Stepwise replacements in a minibinder against UreE

The target is urease accessory protein UreE from Rhodocyclales.

Target sequence: MLILNRRSDRPASDSVSLDYDERKRSRLKVTLASGQDAGIFLERGEHLHGGDKLAAEDESAVVEIHAAPEALIEAVATSPLLFARAAYHLGNRHVAVQIVAEPGGGRLRFQADHVLAEMVRGLGCAVSETTAPFEPESGAYSGQHHHAGGPNAPHDPGHGPHRAVPKIHQFRSH

Starting minibinder, 65 residues: NLEDYFTEENRKILKAFFKYLDSFFAGSPDEEKNYREFEKLLKKNGGSKEFESYMFKLYQRKFSQ

Predicted starting complex, target first:
């Protein structure tokens, strides 16, 4: 049984595909692509993203995390105001949202929920179903703990998207 | 090796940890109960990241034999 309990930058020798809800768990039993069973044990509040790598406790393996495709709703907004309104209303409901900016508006992806789909359709978004990896926006303060002595993120020990607001200044980083 | 932490309290913590991990990997309905028992013993005696890492090493070595 392989124990994956530390992060690594070394090349991966194995992999595992996990959906968003699985990547949020601090303790998870998995079957690797090789067929080997493993346990993931992370500190509370740590999340896994596609491309993250974990090392075995005995350094026998490095495992890459893949973001598994999952059922999503995609809301397409054809104006900047509609895009902002849709993101605002999803954020007010503490919905994890993946945000894709496009000229003239953008796309919002979230885990399939017919009530939320009808809400964004009622705002004026075109709504469709898709199957894709899900990497929603992180909390606004999740990457800034390195020089803060106390919590400056929401009270949740996980970096849950219900308190996340898109960082507007980061939309042009590449 | 298990004897590297020779206090009676550390031996109890290690036994509870192994019981928890055995149930975790087996998918046992007792997993959560065993976790709570382990966590209670760890809090009572003060845990550390070094001790936790050591317990994981001992558990994984058990299966490498």
């Amino acid at each position: 049984m392989l124990i994956l309990n530390r992060r690594s930058d070394r090349p991966a020798s194995d992999s595992v595909s996990l959906d968003y809800d699985e990547r949020k768990r601090s303790r998870l039993k998995v079957t690797l692509a090789s067929g080997q069973d493993a346990g993931i044990f992370l500190e509370r509040g740590e999340h896994l993203h596609g491309g993250d790598k974990l090392a075995a406790e005995d350094e026998s393996a490095v495992v890459e995390i893949h973001a598994a495709p999952e059922a999503l709703i995609e809301a397409v907004a054809t104006s900047p105001l509609l895009f902002a309104r849709a993101a605002y209303h999803l954020g007010n409901r503490h919905v994890a949202v993946q945000i894709v900016a496009e000229p003239g508006g953008g796309r919002l992806r979230f885990q399939a929920d017919h009530v939320l789909a009808e809400m964004v359709r009622g705002l004026g978004c075109a709504v469709s179903e898709t199957t894709a990896p899900f990497e929603p926006e992180s909390g606004a303060y999740s990457g800034q703990h390195h020089h803060a002595g106390g919590p400056n993120a929401p009270h949740d020990p996980g970096h849950g998207p219900h308190r996340a607001v898109p960082k507007i200044h980061q939309f042009r980083s590449h | 090796n298990l004897e590297d932490y020779f206090t009676e309290e550390n031996r109890k913590i290690l036994k509870a940890f192994f019981k928890y991990l055995d149930s975790f990997f087996a998918g046992s309905p007792d997993e959560e109960k065993n976790y709570r028992e382990f966590e209670k013993l760890l809090k009572k005696n003060g845990g550390s990241k070094e001790f936790e890492s050591y317990m994981f090493k001992l558990y994984q070595r058990k299966f490498s034999q």

All structures and effects on binding described here are computed by a model rather than measured.

The first mutant carries L21M, in helix 1 of the binder, and it scores above the starting design. Leucine rests against target F41, whereas methionine reaches both F41 and I3. The binder also shifts on the target, and its Y59 comes to lie against target I3. A longer, more flexible nonpolar side chain probably fits this hydrophobic patch more easily. This mutant becomes the running best.

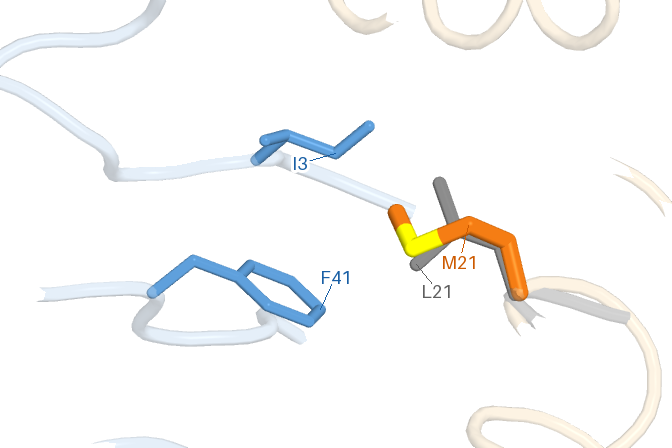
L21M with the old binder laid onto the new pose, showing the old side chain in gray, the new one in orange, and target I3 and F41 in blue. Throughout, dashed lines are the polar contacts of just the one model drawn; the text follows the consensus of the predictions, so the two can differ.

With F25M, R36Q, F56Y and Q60F together, predicted affinity falls sharply, and the model cannot place the binder reliably. In the running best, binder F25 lies against target M1, I3, G39 and F41, and binder F56 against target I3, N5, F41 and E57. Binder Q60 hydrogen bonds to the target backbone at M1 and I3, which a phenylalanine side chain cannot do, while binder R36 has no lasting contact. Three interface residues change at once, so none can be blamed alone. The mutant is dropped.

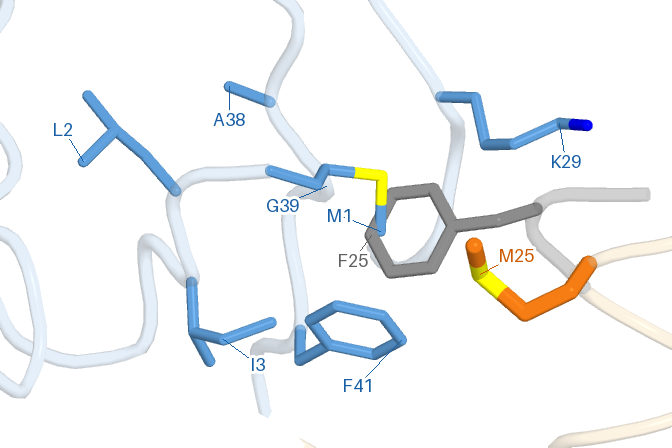
F25M, with target residues including M1, I3, K29, G39 and F41.

The next mutant combines Y20F, Y35D, L58E and F63L, and scores above the running best. Binder position 20 trades its hydrogen bond to target R27 for packing against that residue, and stays on target F41. At binder position 35, a ring leaning on R27 gives way to a carboxylate that forms a salt bridge with it. Binder L63 touches target I3 as well as M1, the phenylalanine's partner, and position 58 stays off the interface. The pose shifts, and binder E32 loses its salt bridge to R27. The new charge pair is a plausible source of the gain, though this mutant cannot separate the replacements. All four are carried forward.

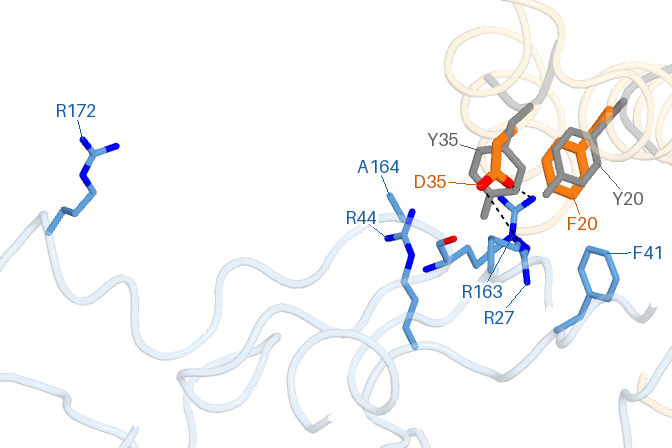
Y35D and Y20F, with target residues including R27, F41 and R44.

F56Y is then made alone, and predicted affinity rises. The ring, in binder helix 3, stays against target I3, N5 and F41, while its contact with target E57 drops out in this structure. No hydrogen bond appears for the added hydroxyl, so the contacts do not explain the gain. Y56 joins the running best. The same replacement belongs to the group dropped earlier, a reminder that a group's outcome says little about each member.

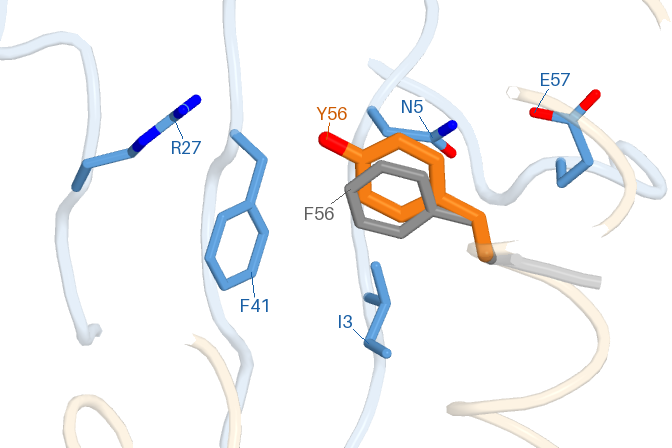
F56Y, with target I3, N5, R27, F41 and E57.

R61K leaves predicted affinity about where it is. Neither side chain has a steady partner on the target from this helix 3 position, and the positive charge is preserved. The running best keeps R61.

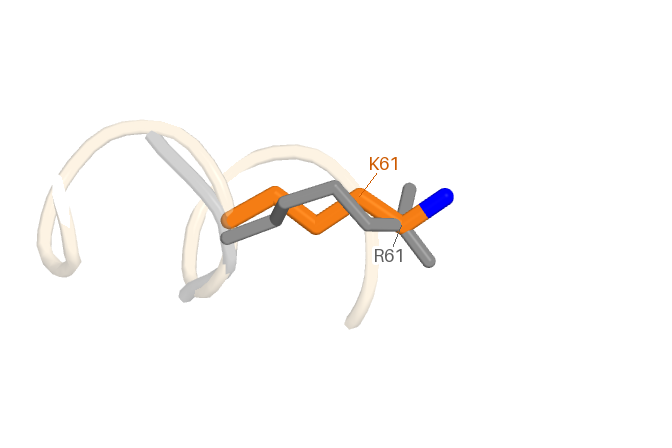
R61K, with the old binder laid onto the new pose and no target residue near enough to draw.

The K57S mutant scores about level with the running best. Binder K57 lies along target E57 without forming a salt bridge, and the shorter serine only grazes it. Elsewhere, binder M21 picks up contact with target I3, and binder E39 with target R44. Either the lysine contributes little or these gains offset its loss. The replacement is not kept.

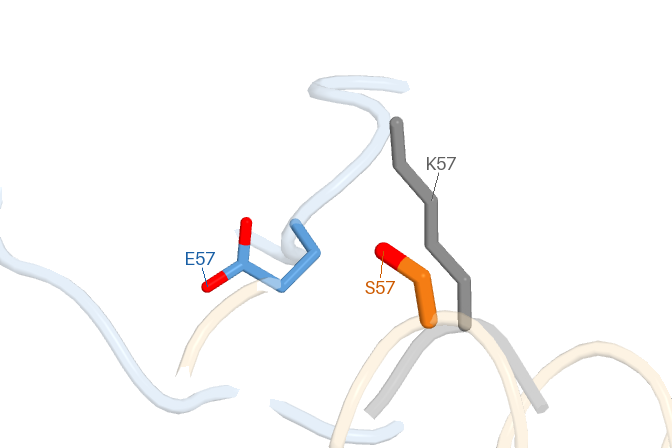
K57S in the binder, with target E57.

After F38V, in helix 2, predicted affinity is essentially unchanged. The phenylalanine just brushes target R27, and valine makes no steady contact. Binder M21 again gains target I3, while binder E39 loses a salt bridge to target R27. Position 38 seems marginal to the interface, and F38 stays.

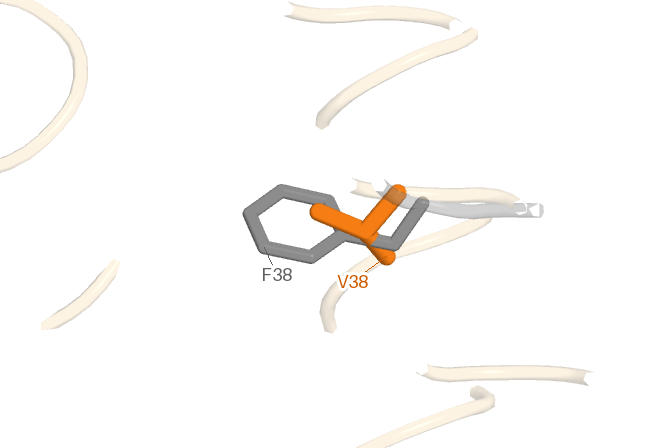
F38V, with the old binder laid onto the new pose and no target residue within drawing range.

A mutant with M21V, F25Y, D35W and Y56K scores far below the running best. It has no dependable pose, so only the old contacts can be read. Binder M21, F25 and Y56 all meet target F41, and binder D35 pairs with target R27. The replacements shorten one nonpolar side chain, bring a hydroxyl and a positive charge toward the hydrophobic patch, and remove an acid beside the arginine. Any of these could hurt, and none is carried forward.

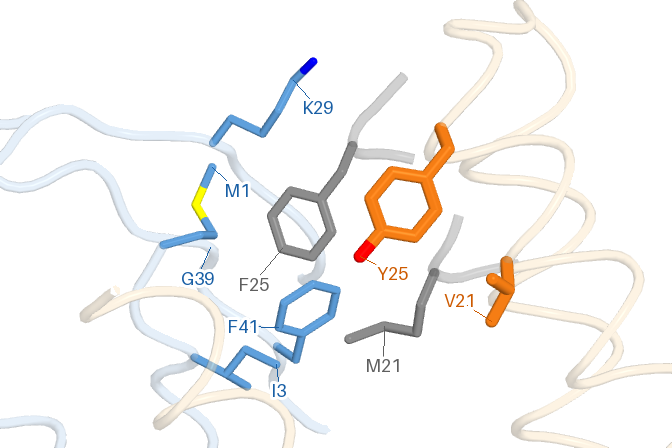
F25Y and M21V laid onto the earlier design's pose, with target M1, I3, K29, G39 and F41.

Pairing F20L with S53G makes little difference to predicted affinity. Binder F20 touches target R27 and F41, but leucine holds neither contact. Binder S53 hydrogen bonds to target E57, while glycine only skims target N5 and E57. Binder F24 also loses a backbone hydrogen bond to target K29. In return, binder M21 and F25 both reach target I3, and binder E31 forms a salt bridge with target R25. The gains may balance the losses. The running best stands.

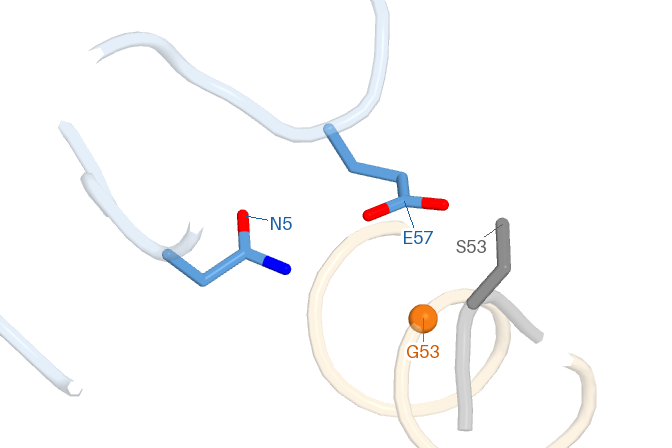
S53G, with target N5 and E57.

With E31W and S64D, predicted affinity rises. Binder E31, in helix 2, has no steady contact in the running best, but tryptophan there lies against target R27. A broad aromatic ring is a good partner for the flat, positively charged end of an arginine. Binder position 64 is off the interface before and after, so W31 is the likelier cause, although it is not tested alone. Both replacements enter the running best.

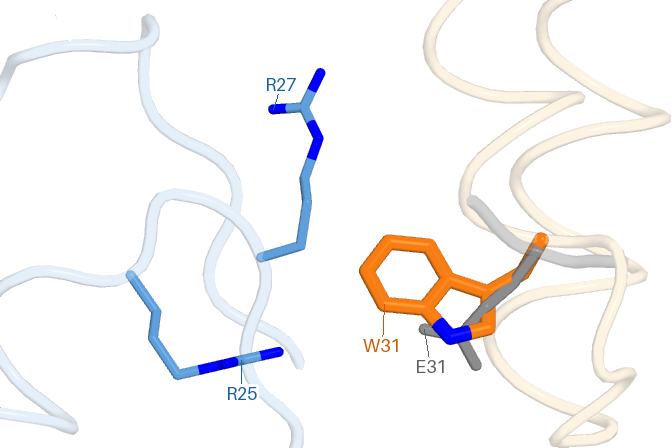
E31W, with target R25 and R27.

The M21I mutant scores below the running best. Methionine spans target I3 and F41 here, whereas isoleucine touches only F41, and a new contact between binder F25 and target I3 does not make up the difference. Leucine shows the same limited reach in the starting design, which suggests that the site prefers a long, unbranched side chain. M21 is retained.

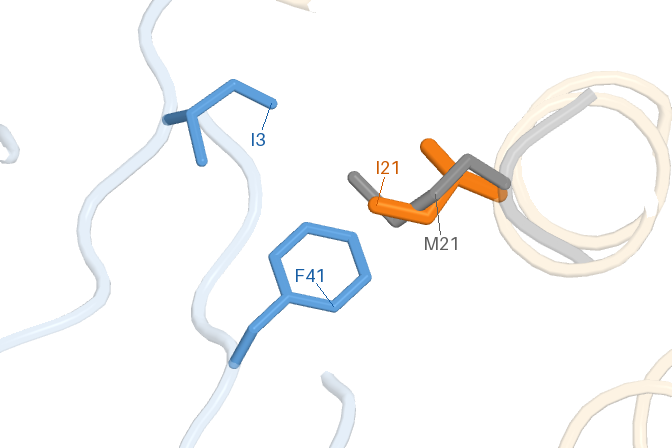
M21I, with target I3 and F41.

Next comes E39K, and predicted affinity falls. Binder E39, in helix 2, forms salt bridges with target R27 and R44. Lysine removes both and sets a positive charge close to R27. Binder D35 also loses its bridge to R44, and binder Q60 its hydrogen bond to the backbone of target M1. Repulsion probably unsettles more than the replaced position. The mutant is set aside.

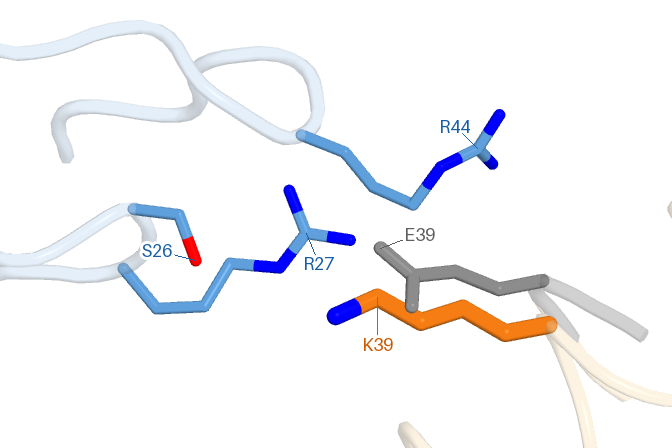
E39K, with target S26, R27 and R44.

Together, L2R, L14K, G47A and K57S score about the same as the running best. Binder positions 2 and 47, in loops, and 14, in helix 1, have no steady contact with the target in either form. Serine at binder position 57 again all but loses touch with target E57, adding to the evidence that this contact matters little. None of the four is kept.

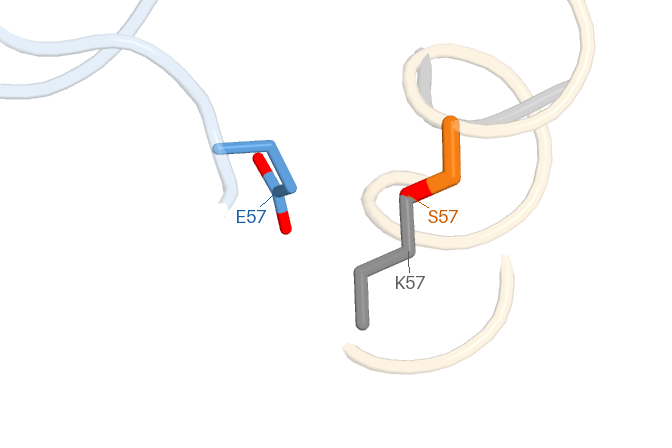
K57S, with target E57 and the old binder laid onto the new pose.

F20Y restores the starting residue, and the mutant scores below the running best. Both rings touch target F41, but tyrosine hydrogen bonds to target R27 where phenylalanine packs against it. A hydrogen bond is not automatically a gain: the hydroxyl must give up water to make it, and R27 already has acidic partners on the binder. That may be why the nonpolar ring is preferred. F20 stays.

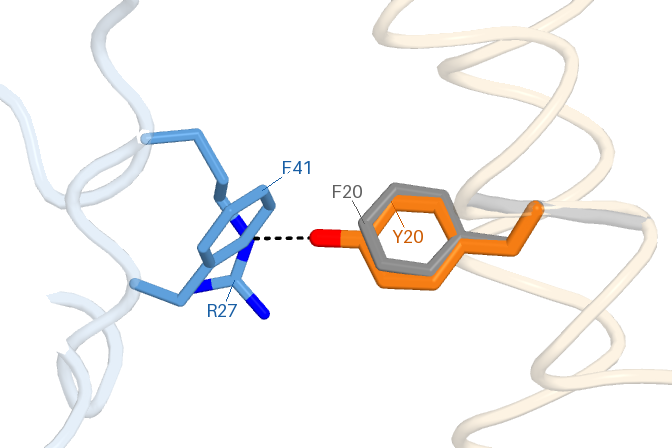
F20Y, with target R27 and F41 and the old binder laid onto the new pose.

With D35S, predicted affinity falls. Aspartate forms salt bridges with target R27 and R44, and serine still reaches both, but through hydrogen bonds from an uncharged side chain. Because the partners are the same, the loss points to the negative charge itself. The running best keeps D35.

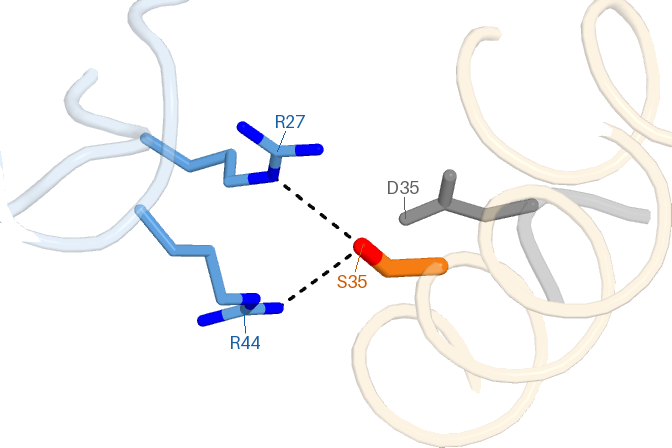
D35S, with target R27 and R44.

A mutant carrying L42F and K44E scores on a par with the running best. Neither of these binder helix 2 positions engages the target before or after, which probably explains why added bulk and a reversed charge are tolerated. The pair is not adopted.

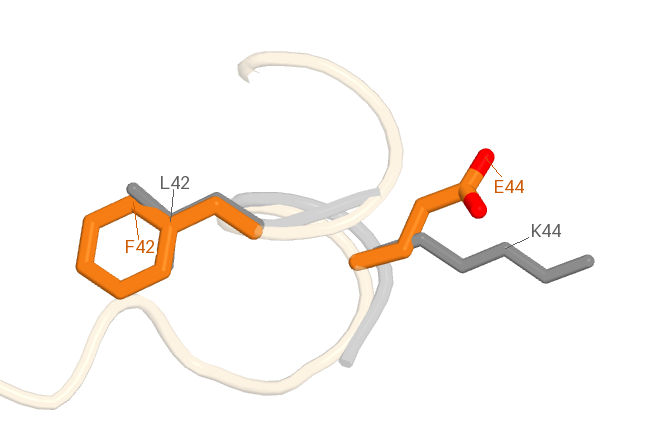
L42F and K44E, with the old binder laid onto the new pose and no target residue close enough to show.

E39M leaves predicted affinity roughly unchanged. The salt bridges to target R27 and R44 disappear, and methionine makes only a glancing contact with R27. Binder Y56 also loses touch with target E57, and binder Q60 loses its hydrogen bond to the backbone of target M1. Read beside E39K, this suggests that the acid is dispensable and that lysine's penalty comes mainly from its positive charge. E39 remains in the running best.

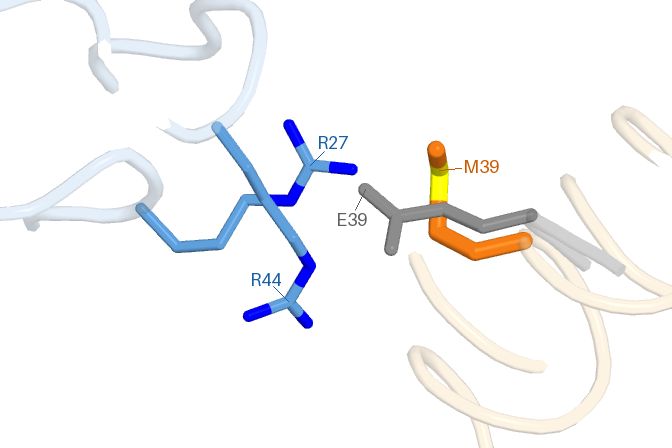
E39M, with target R27 and R44.

The F20S mutant scores far below the running best. The small, polar serine loses the ring's contacts with target R27 and F41. That cannot be the whole explanation, since leucine loses them too with little net effect, albeit alongside S53G in an earlier design. Nonpolar bulk here may also support the binder's own packing and steady its neighbours at the interface. F20 is kept.

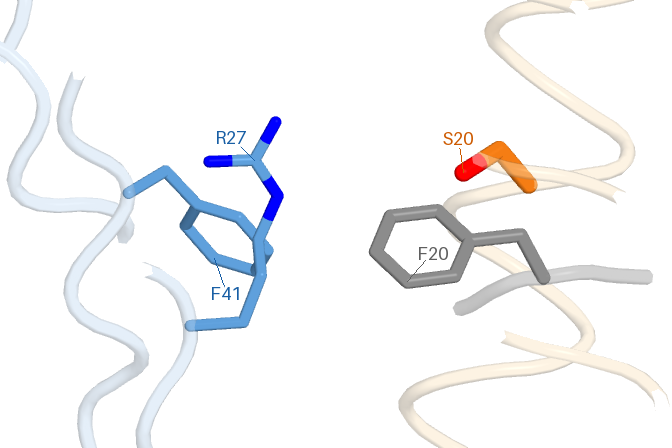
F20S, with target R27 and F41.

D35Y puts back the starting tyrosine, and predicted affinity falls steeply. The tyrosine lies against target R27 and hydrogen bonds to it, but the aspartate's salt bridges to target R27 and R44 are gone. Binder E39 loses its own bridge to R27, and a new backbone hydrogen bond from binder F25 to target K29 does not compensate. The drop is larger than with serine, so the ring may crowd the site as well as removing the charge. The mutant is discarded.

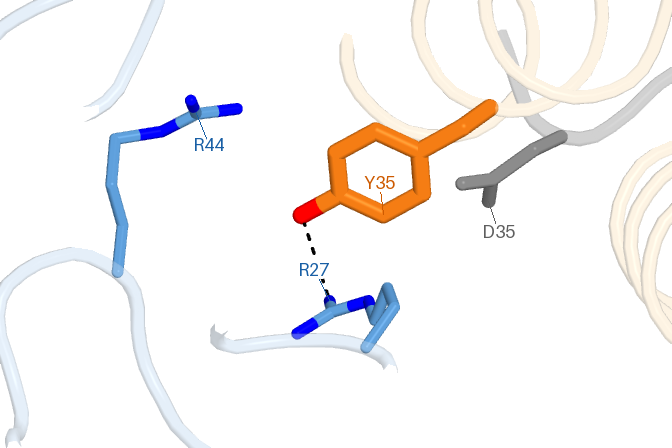
D35Y, with target R27 and R44.

The best design overall is the running best reached with E31W and S64D. It carries Y20F, L21M, E31W, Y35D, F56Y, L58E, F63L and S64D, scores far above the starting design, and has a confidently predicted interface.

Final sequence: NLEDYFTEENRKILKAFFKFMDSFFAGSPDWEKNDREFEKLLKKNGGSKEFESYMYKEYQRKLDQ

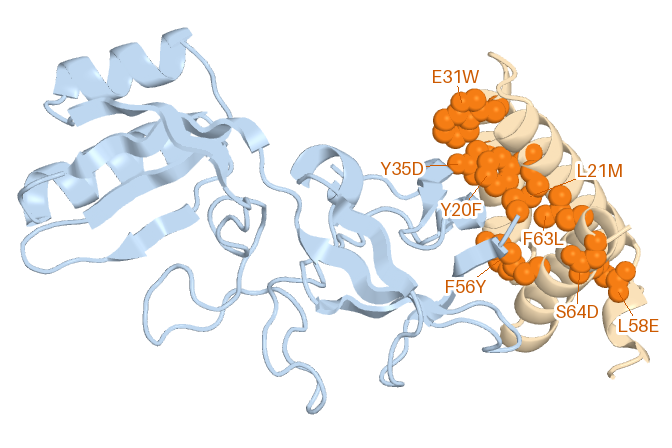
The whole final complex, with the target in pale blue, the binder in pale orange, and side chains that differ from the start as orange spheres.

The predictions favor a binder that covers the target's hydrophobic patch around M1, I3 and F41 with large, mostly nonpolar side chains. On the binder, that means phenylalanine over tyrosine or serine at 20, methionine over leucine or isoleucine at 21, and tyrosine over phenylalanine at 56. Binder F24, F25, Y59 and L63 complete this surface, and Q60 hydrogen bonds to the target backbone, although none of these is tested alone.

At target R27 and R44, the predictions favor a small acid, aspartate, at binder position 35, probably helped by a tryptophan at 31 lying against R27. Binder position 39 accepts glutamate or methionine, and positions 38, 57 and 61 tolerate the replacements tried. For predicted affinity, the things to avoid are a positive charge at 39, an uncharged and especially a bulky residue at 35, and a small polar residue at 20. Changing F25 and Y56 along with other interface residues also calls for caution, since both mutants that alter those two positions together lose a reliable pose.